# Shaping a minibinder against a Mycena NAD(P)-binding protein

Our target is an NAD(P)-binding domain-containing protein from Mycena, possibly one domain of it: MKVIVSGATGRIGGACLARLLSNVQVTEVVVLTRRAVSADSPKLRVVLLTDVEFLSYPAHVLKELEGAVGCIWAMGANSFPTLELARKVTVDYPLAAATAFASLAPSTNGQKFRFLYSSGTFVPEDPNATGLWFLGDHRRMGSETCQKLQNLSLATENLDVIIAKPGGVMGAGMAPPVAEWIMRCIAPSISIQLEPLAAAEVDVILNGSENKVLQNDDLKAWGQKALNKV

Our starting design is a 79-residue minibinder: SKKYKLTEEQIELIEPIARFLAKMAKENYEKGNPLAYVYMTALILLLLAGENSDDDPEGLKDDIFDDIGDFFDDFWYDN

A model of the two together, with the target as the first chain:
């Protein structure tokens, strides 16, 4: 199987990339990125995109993506210099990608192209949500993207969108073990370990999910099952 | 969902507590002290609890996160 990854320079995208590269069912991983990726593998293909190409997906880019069965979209942040840039990366880029990748689907064995959007626990379901005490504009943008991706999936026969809403990502040396233990005791519903999260997102893209919105607890349970199969 | 009405006194206490937690999270993050994560978690829990109320505290602004945005992104988004 051929899989696309965005956000591979981050922790979630990087962990997903590493897990995909080690999976025997995966023959090729295409990374869409603005900057170099330090991973090295015979399965790995890095495609450097400009900001314009993240919106347009020109024919030479789409040629690199032919035969892909799914995408893990793990690009994003809350600390953009302007709301215009925040909207471009949070709303416009994932929607342009999902739109372009749906048109690739004719070569996939009658299965829909799977687009997994890695969102977040604090992203509300309603893009017009009120009473948000922090990062309201950014959280509403994330909700807008989730809603638009789900609508695109319903309107597009060959596209299957799955939304992942992980909490605060821990593990792989992000915090000392004591701090991680405390956060698991105090706030278990708003945190997740990196290894189970990557296992869950990769398993969803390879095998599919009947549930199209995976909450933090769903991802924790899914990831633990995926890790225990080894 | 159950909504709560906060008293004026409770609203007046939330902002200074949130700003204290953010300050402590920032200072400990800059020192590499793991307490940064405890303070950040407490801040997020406080703000999420407030969102379960009917109140919109006019004094509680996004500028609390201006100085700790990079830590918040590392904590929640994994850039």
């Amino acid at each position: 199987m051929k899989v696309i990854v965005s956000g591979a320079t981050g922790r979630i995208g990087g962990a997903c990339l590493a897990r995909l590269l080690s999976n025997v069912q995966v023959t090729e991983v295409v990374v869409l990125t603005r900057r170099a990726v330090s991973a090295d593998s015979p399965k790995l293909r890095v495609v450097l995109l400009t900001d314009v190409e993240f919106l347009s997906y020109p024919a030479h880019v789409l040629k690199e993506l032919e035969g892909a069965v799914g995408c893990i979209w793990a690009m994003g942040a809350n600390s953009f210099p302007t709301l215009e840039l925040a909207r471009k990366v949070t709303v416009d880029y994932p929607l342009a990608a999902a739109t372009a990748f749906a048109s690739l689907a004719p070569s996939t064995n009658g299965q829909k192209f799977r687009f997994l959007y890695s969102s977040g626990t604090f992203v509300p379901e309603d893009p017009n949500a009120t009473g948000l005490w922090f990062l309201g504009d950014h959280r509403r943008m994330g909700s807008e993207t989730c809603q638009k991706l789900q609508n695109l999936s319903l309107a597009t026969e060959n596209l299957d969108v799955i939304i992942a809403k992980p909490g605060g990502v821990m593990g792989a040396g992000m915090a000392p073990p004591v701090a991680e233990w405390i956060m698991r005791c105090i706030a278990p519903s708003i945190s997740i370990q990196l290894e189970p999260l990557a296992a869950a997102e990769v398993d969803v893209i390879l095998n599919g999910s009947e549930n199209k919105v995976l909450q933090n607890d769903d991802l924790k349970a899914w990831g633990q099952k995926a890790l225990n199969k080894v | 969902s159950k909504k709560y009405k906060l008293t004026e006194e409770q609203i007046e206490l939330i902002e200074p507590i949130a700003r204290f937690l953010a300050k402590m999270a920032k200072e400990n993050y800059e020192k590499g002290n793991p307490l940064a994560y405890v303070y950040m978690t407490a801040l997020i829990l406080l703000l999420l609890a407030g969102e379960n109320s009917d109140d919109d505290p006019e004094g509680l602004k996004d500028d609390i996160f201006d100085d700790i945005g990079d830590f918040f992104d590392d904590f929640w988004y994994d850039n």

Let's get oriented on the target. The site includes a loop bearing Leu132, Trp133, Phe134 and Leu135, a greasy stretch around Met183 and Ile190, and a more polar region around Arg11 and Asn78. The binder approaches mainly with its second and third helices and its C-terminal tail.

All the structures and binding outcomes we discuss come from computation, and none has been measured. We judge each variant against the running best.

## Glu51→Lys and Phe75→Ala

Binder Glu51, in the second helix, lies along the target's Trp133 loop, hydrogen-bonds to its backbone and forms a salt bridge with Arg139. Binder Phe75, in the third helix, touches target Met183 and pairs backbones with Val169.

The variant ranks far lower, and we keep the start. No reliable bound structure emerges. A lysine facing an arginine could be repulsive, and alanine gives up a ring, but we cannot apportion the blame.

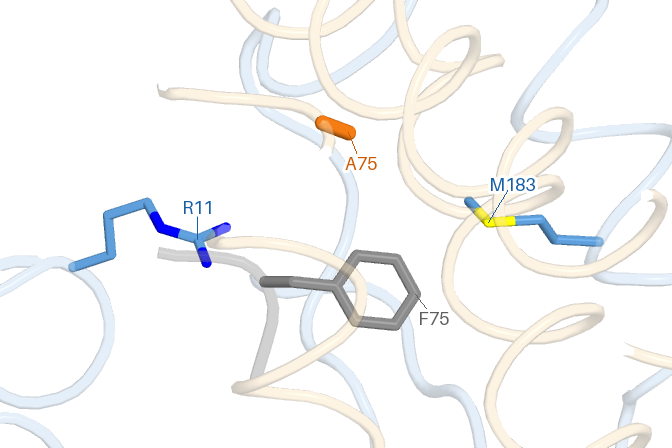
Phe75→Ala near target Arg11 and Met183, with the variant laid onto the earlier pose, the old side chain gray, the new one orange and target residues blue. Each close-up shows one of several predicted models, with close polar atoms joined by dashes; only those that persist from model to model count as bonds in the text.

## Asp78→Thr

In the tail, binder Asp78 sits against target Gly10, Arg11 and Ile12, hydrogen-bonding to the backbone of the latter two.

Predicted affinity is higher, and this becomes the running best. The threonine lies elsewhere, hydrogen-bonding to target Asn78 and touching Arg139, while binder Tyr77 moves against target Ile12 and Val169. Losing the carboxylate may free the tail to settle more favorably.

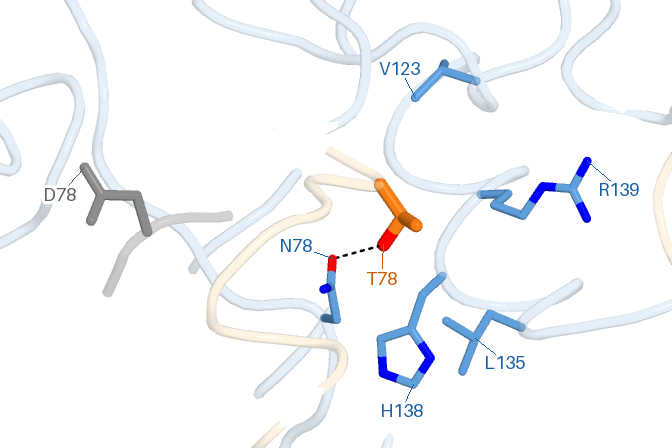
Asp78→Thr with target Asn78, Leu135 and Arg139, the old binder laid onto the new pose.

## Asp73→Ser and Asp74→Trp

Both aspartates are in the binder's third helix. Asp73 hydrogen-bonds to target Asn78, and the backbone of Asp74 bonds to target Arg11.

The pair is predicted to be neutral, so we leave it. Serine only grazes Asn78, while tryptophan keeps the backbone bond and leans on target Arg11 and Met174. Perhaps loss and gain cancel, or neither side chain matters much.

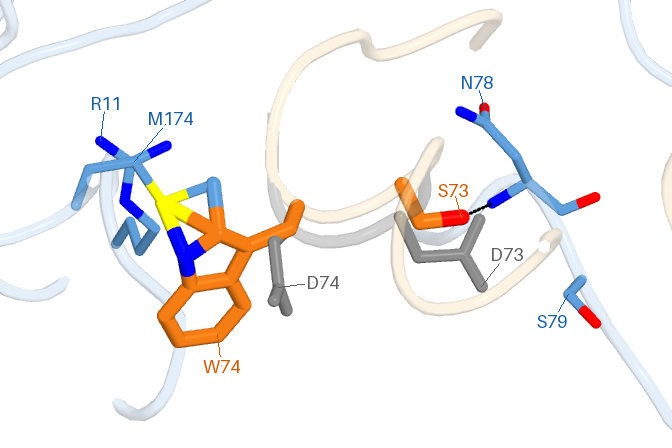
Asp73→Ser and Asp74→Trp beside target Arg11, Asn78 and Met174.

## Glu51→Leu and Leu60→Met

We return to binder Glu51, with its bonds to target Trp133 and Arg139. Binder Leu60, in the third helix, rests on that same tryptophan.

Computed binding goes down sharply, with no dependable pose, and the running best stands. Both variants lacking Glu51 have now fared this way. That suggests its carboxylate matters, since leucine can supply neither the salt bridge nor the side-chain hydrogen bond, though each variant carries another swap.

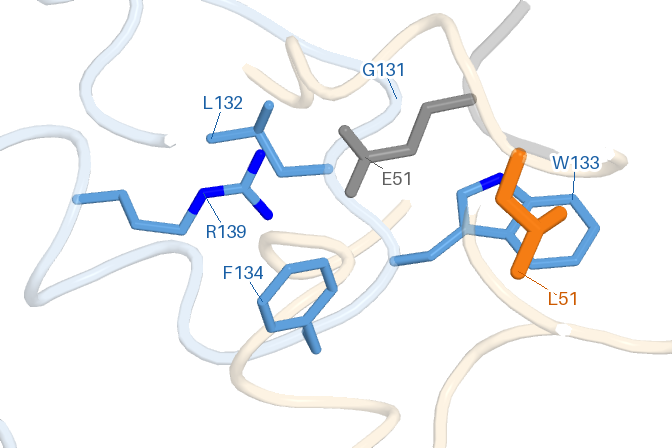
Glu51→Leu near target Trp133, Phe134 and Arg139, the variant laid onto the earlier pose.

## Pro34→Ile and Thr41→Val

On the second helix, binder Pro34 meets target Pro176, and binder Thr41 meets target Met183.

The ranking hardly moves, and neither swap is kept. Ile34 just brushes target Val178, while Val41 touches Met183 and Ile186. Valine is about threonine's size, so it probably fills little extra space.

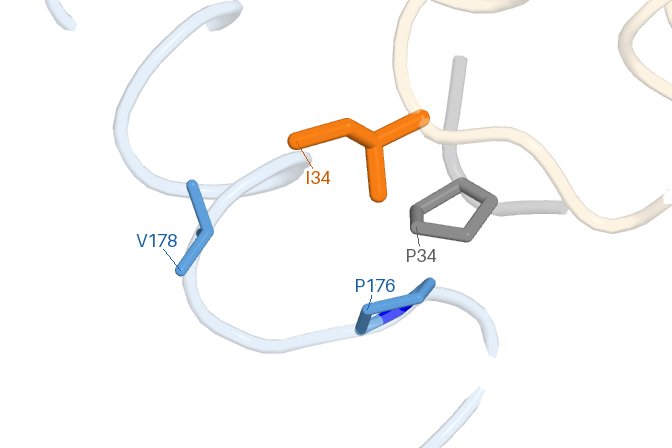
Pro34→Ile beside target Pro176 and Val178.

## Thr78→Phe

Binder Thr78 hydrogen-bonds to target Asn78 through both backbone and side chain, and touches Arg139.

Predicted affinity is essentially unchanged, so threonine stays. The ring adds contact with target Phe122, Phe134 and Leu135, but the side-chain hydrogen bond goes, and binder Phe72 loses target Phe134. Since two such different residues serve equally, the earlier gain plausibly came from removing aspartate.

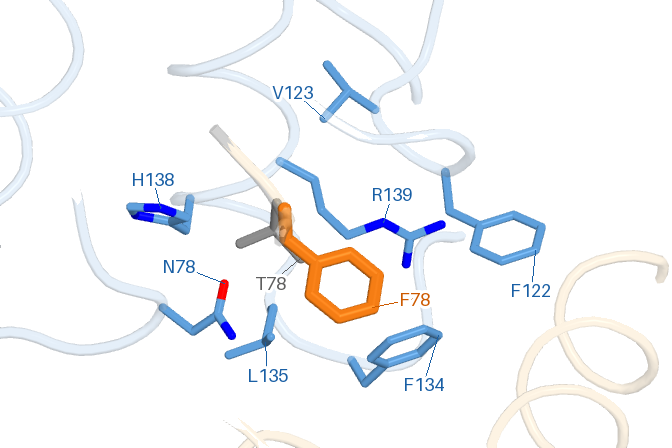
Thr78→Phe among target Asn78, Phe122, Phe134, Leu135 and Arg139.

## Leu47→Ile and Phe72→Val

Binder Leu47, in the second helix, touches target Phe134. From the third helix, binder Phe72 covers target Asn78, Phe134 and Leu135.

These swaps are predicted to diminish binding, and we drop them. Ile47 reaches both Trp133 and Phe134 of the target, but Val72 retains only Asn78, and binder Leu48 also loses Phe134. Thinner hydrophobic cover is a likely cause, although neither swap is tested alone.

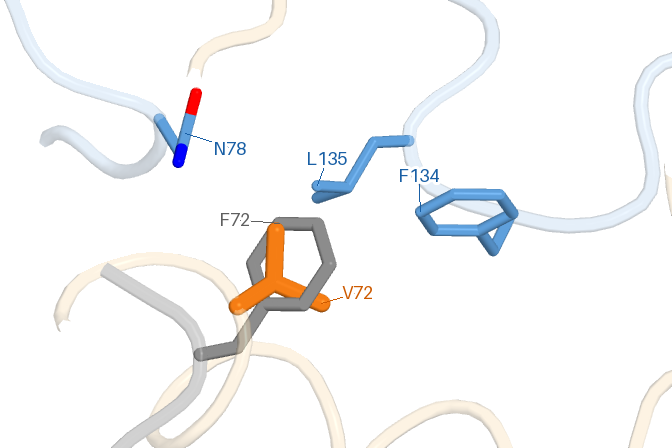
Phe72→Val with target Asn78, Phe134 and Leu135.

## Pro57→Gly, Lys61→Phe and Trp76→Phe

Binder Pro57, in the loop before the third helix, rests on target Trp133, which binder Lys61 only skims. In the tail, Trp76 lies against target Phe122, Gly167, Gly168 and Ile190.

This variant ranks higher, and all three swaps go forward. Gly57 makes little contact, but Phe61 presses on Trp133 and pairs backbones with it. Phe76 keeps target Phe122 and the glycines, and binder Glu58 gains a bond to the backbone of target Gly131. A more flexible loop and a ring beside the tryptophan may improve the fit, but the credit belongs to the set.

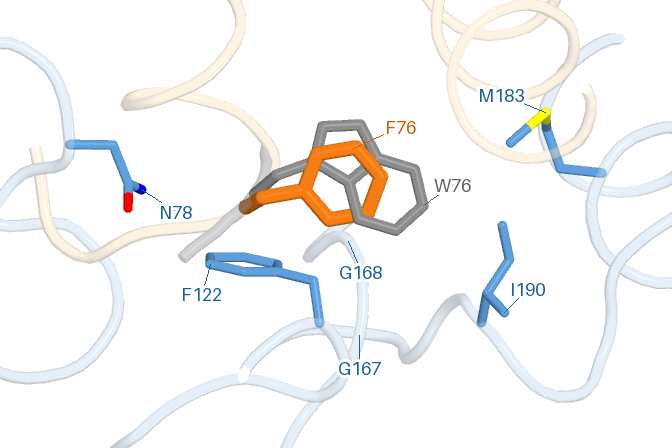
Trp76→Phe near target Phe122, Gly167, Gly168 and Ile190.

## Glu58→Asp and Asp74→Glu

In that loop, binder Glu58 touches target Leu132, bonds to the backbone of Gly131 and Leu132, and forms a salt bridge with Arg140. Binder Asp74 now has both a backbone bond and a salt bridge to target Arg11.

Computed binding goes up, giving a new running best. Asp58 keeps the hydrogen bonds and salt bridge, while Glu74 keeps only its backbone bond. Binder Tyr77 regains target Ile12 and Val169, lost in the previous step. A shorter acid at 58 may be easier to hold in place, but the contacts don't clearly explain the gain.

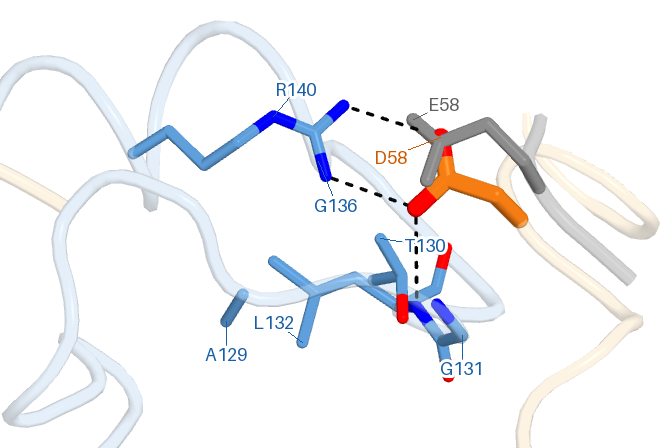
Glu58→Asp with target Gly131, Leu132 and Arg140.

## Thr41→Tyr and Leu60→Lys

By now binder Thr41 makes only glancing contact with target Met183, Ile186 and Ala187. Binder Leu60 lies on target Trp133 and pairs backbones with it.

The combination is predicted to boost binding, and we adopt it. Tyr41 reaches target Met170, Met183, Ala187, Ile190 and Ser191, and hydrogen-bonds to the backbone of Gly168. Lys60 keeps just the backbone pairing, while binder Ile11 and Asp54 pick up Trp133. The tyrosine seems to fill space that threonine and valine cannot, with a hydroxyl for the polar edge, though we never see it without Lys60.

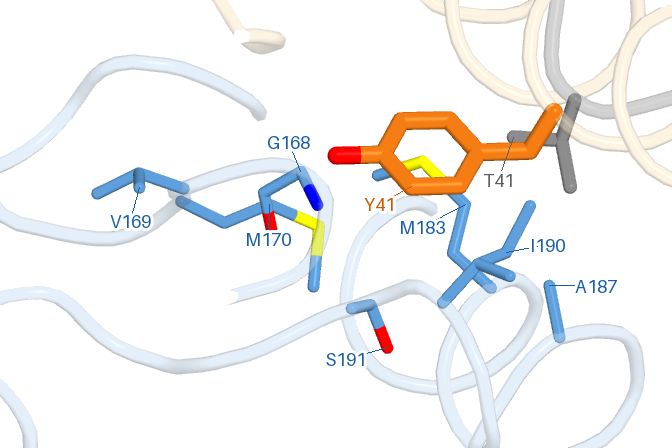
Thr41→Tyr among target Gly168, Met170, Met183, Ala187 and Ile190.

## Tyr37→Phe and Asp54→Thr

Binder Tyr37, in the second helix, hydrogen-bonds to the backbone of target Met174 and touches Ala175, Pro176 and Met183. The loop's Asp54 contacts target Trp133, partly through a backbone bond.

The variant ranks about level and is set aside. Phe37 loses the hydrogen bond but adds target Ala179. Thr54 still touches Trp133, and binder Asp56 supplies a backbone bond in its place. The tyrosine's hydroxyl appears dispensable.

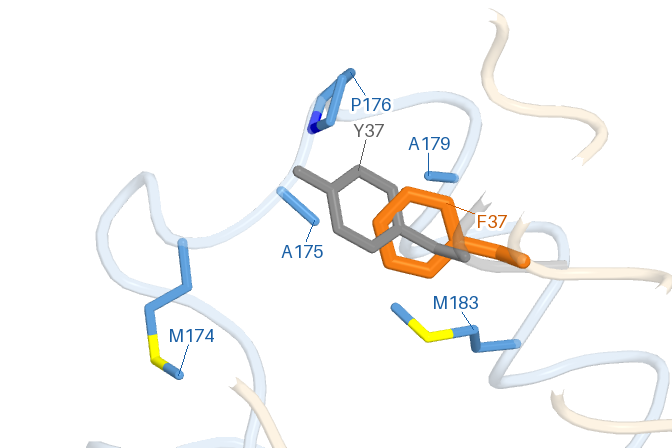
Tyr37→Phe beside target Met174, Pro176, Ala179 and Met183.

## Tyr37→Leu and Tyr77→Leu

Here binder Tyr37, lying between target Met174 and Met183, changes along with the tail's Tyr77, which rests on target Ile12 and Val169.

Again predicted affinity holds steady, and the tyrosines stay. Leu37 keeps only Met183, and Leu77 merely brushes target Ile12 and nearby residues. Apparently neither ring is essential, despite the contacts it makes.

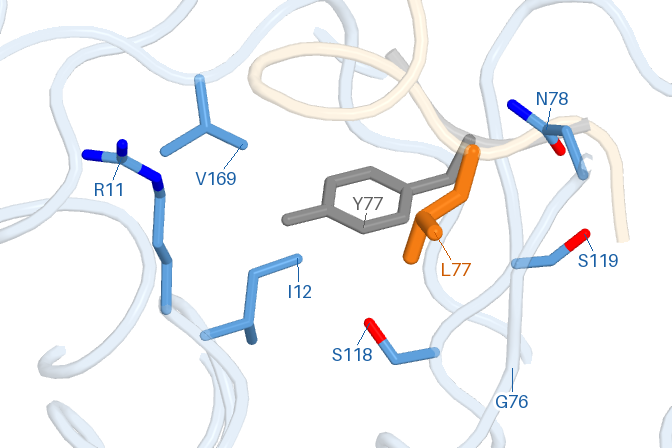
Tyr77→Leu near target Ile12, Asn78 and Val169.

## Val38→Ile

Binder Val38, in the second helix, sits against target Ile182.

The swap is predicted to be neutral and is not kept. Isoleucine touches the same residue, so its extra carbon seems to find nothing new.

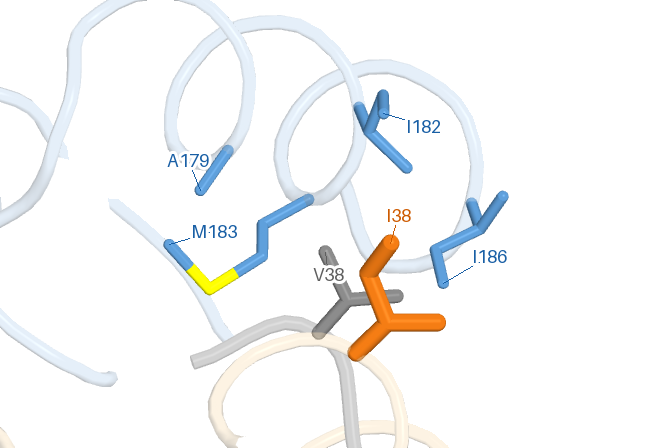
Val38→Ile beside target Ile182, Met183 and Ile186.

## Ile44→Leu

Further along that helix, binder Ile44 contacts target Phe122 and Ile190.

Computed binding stays about the same, and we retain isoleucine. Leucine keeps Phe122 and exchanges Ile190 for target Phe134, probably an even trade between greasy neighbors.

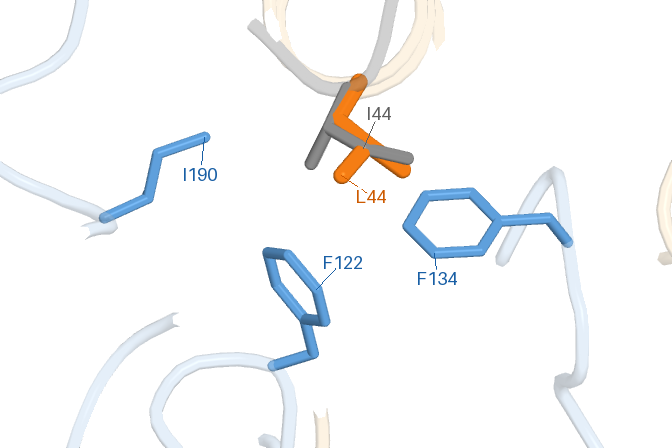
Ile44→Leu among target Phe122, Phe134 and Ile190.

## Leu48→Phe, Gly50→Lys and Asp62→Arg

In the second helix, binder Leu48 meets target Phe122 and Phe134, and Gly50 lies just within reach of Trp133. In the third, Asp62 hydrogen-bonds to the backbone of target Leu135.

Together these are predicted to be strongly deleterious, and the running best is unchanged. Phe48 loses Phe134, Lys50 leans on Trp133, and Arg62 gives up the Leu135 bond. Binder Asp58 loses its bond to target Gly131 and ends up near the like-charged Asp137. Added bulk and positive charge may unseat the binder from this arginine-flanked loop, but we cannot single out one swap.

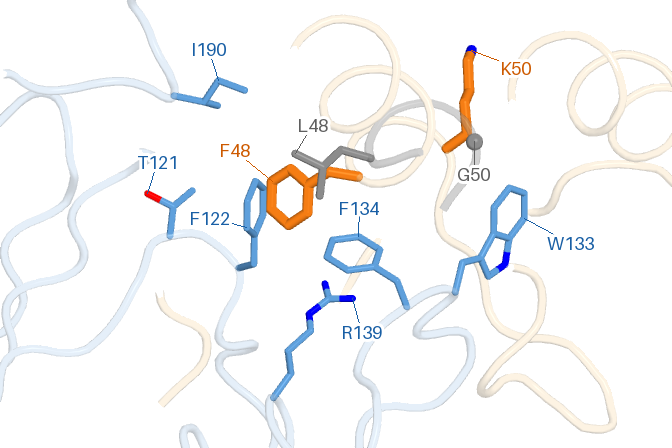
Leu48→Phe and Gly50→Lys with target Phe122, Trp133, Phe134 and Arg139.

## What the predictions favor

The overall best carries Thr41→Tyr, Pro57→Gly, Glu58→Asp, Leu60→Lys, Lys61→Phe, Asp74→Glu, Trp76→Phe and Asp78→Thr. It ranks far higher than the start, with a confidently predicted interface.

Here is its sequence: SKKYKLTEEQIELIEPIARFLAKMAKENYEKGNPLAYVYMYALILLLLAGENSDDDGDGKFDDIFDDIGDFFDEFFYTN

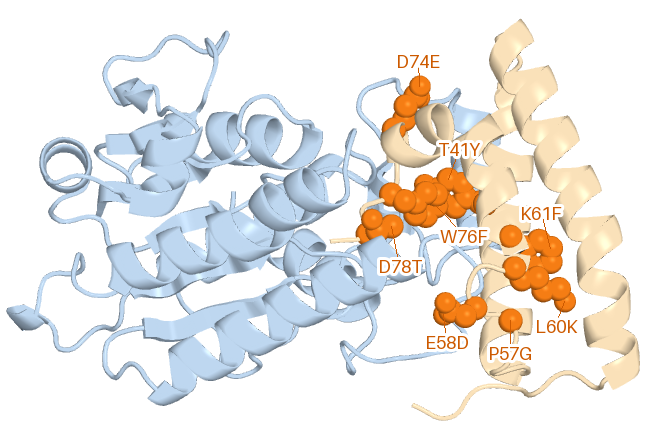
The final complex, with the target pale blue, the binder pale orange and side chains that differ from the start as orange spheres.

So what does this target want? The predictions favor a close grip on its Trp133 loop. On the binder, that means acids at 51, 58 and 62, to engage the loop's backbone and target Arg139 and Arg140. It also means hydrophobic cover, with leucines at 47 and 48 and phenylalanines at 61, 65 and 72. Binder position 41 appears to suit a tyrosine spanning target Met183 to Gly168, and 76 a phenylalanine against target Phe122. Position 78 does better uncharged than as aspartate.

Binder positions 37, 38 and 44 accept the hydrophobic alternatives tried, and 73, 74 and 77 also seem forgiving. The predictions argue against replacing Glu51, shrinking Phe72 or Phe75, or adding bulk and positive charge beside the target's Trp133 loop, although each of those warnings rests on swaps made in combination.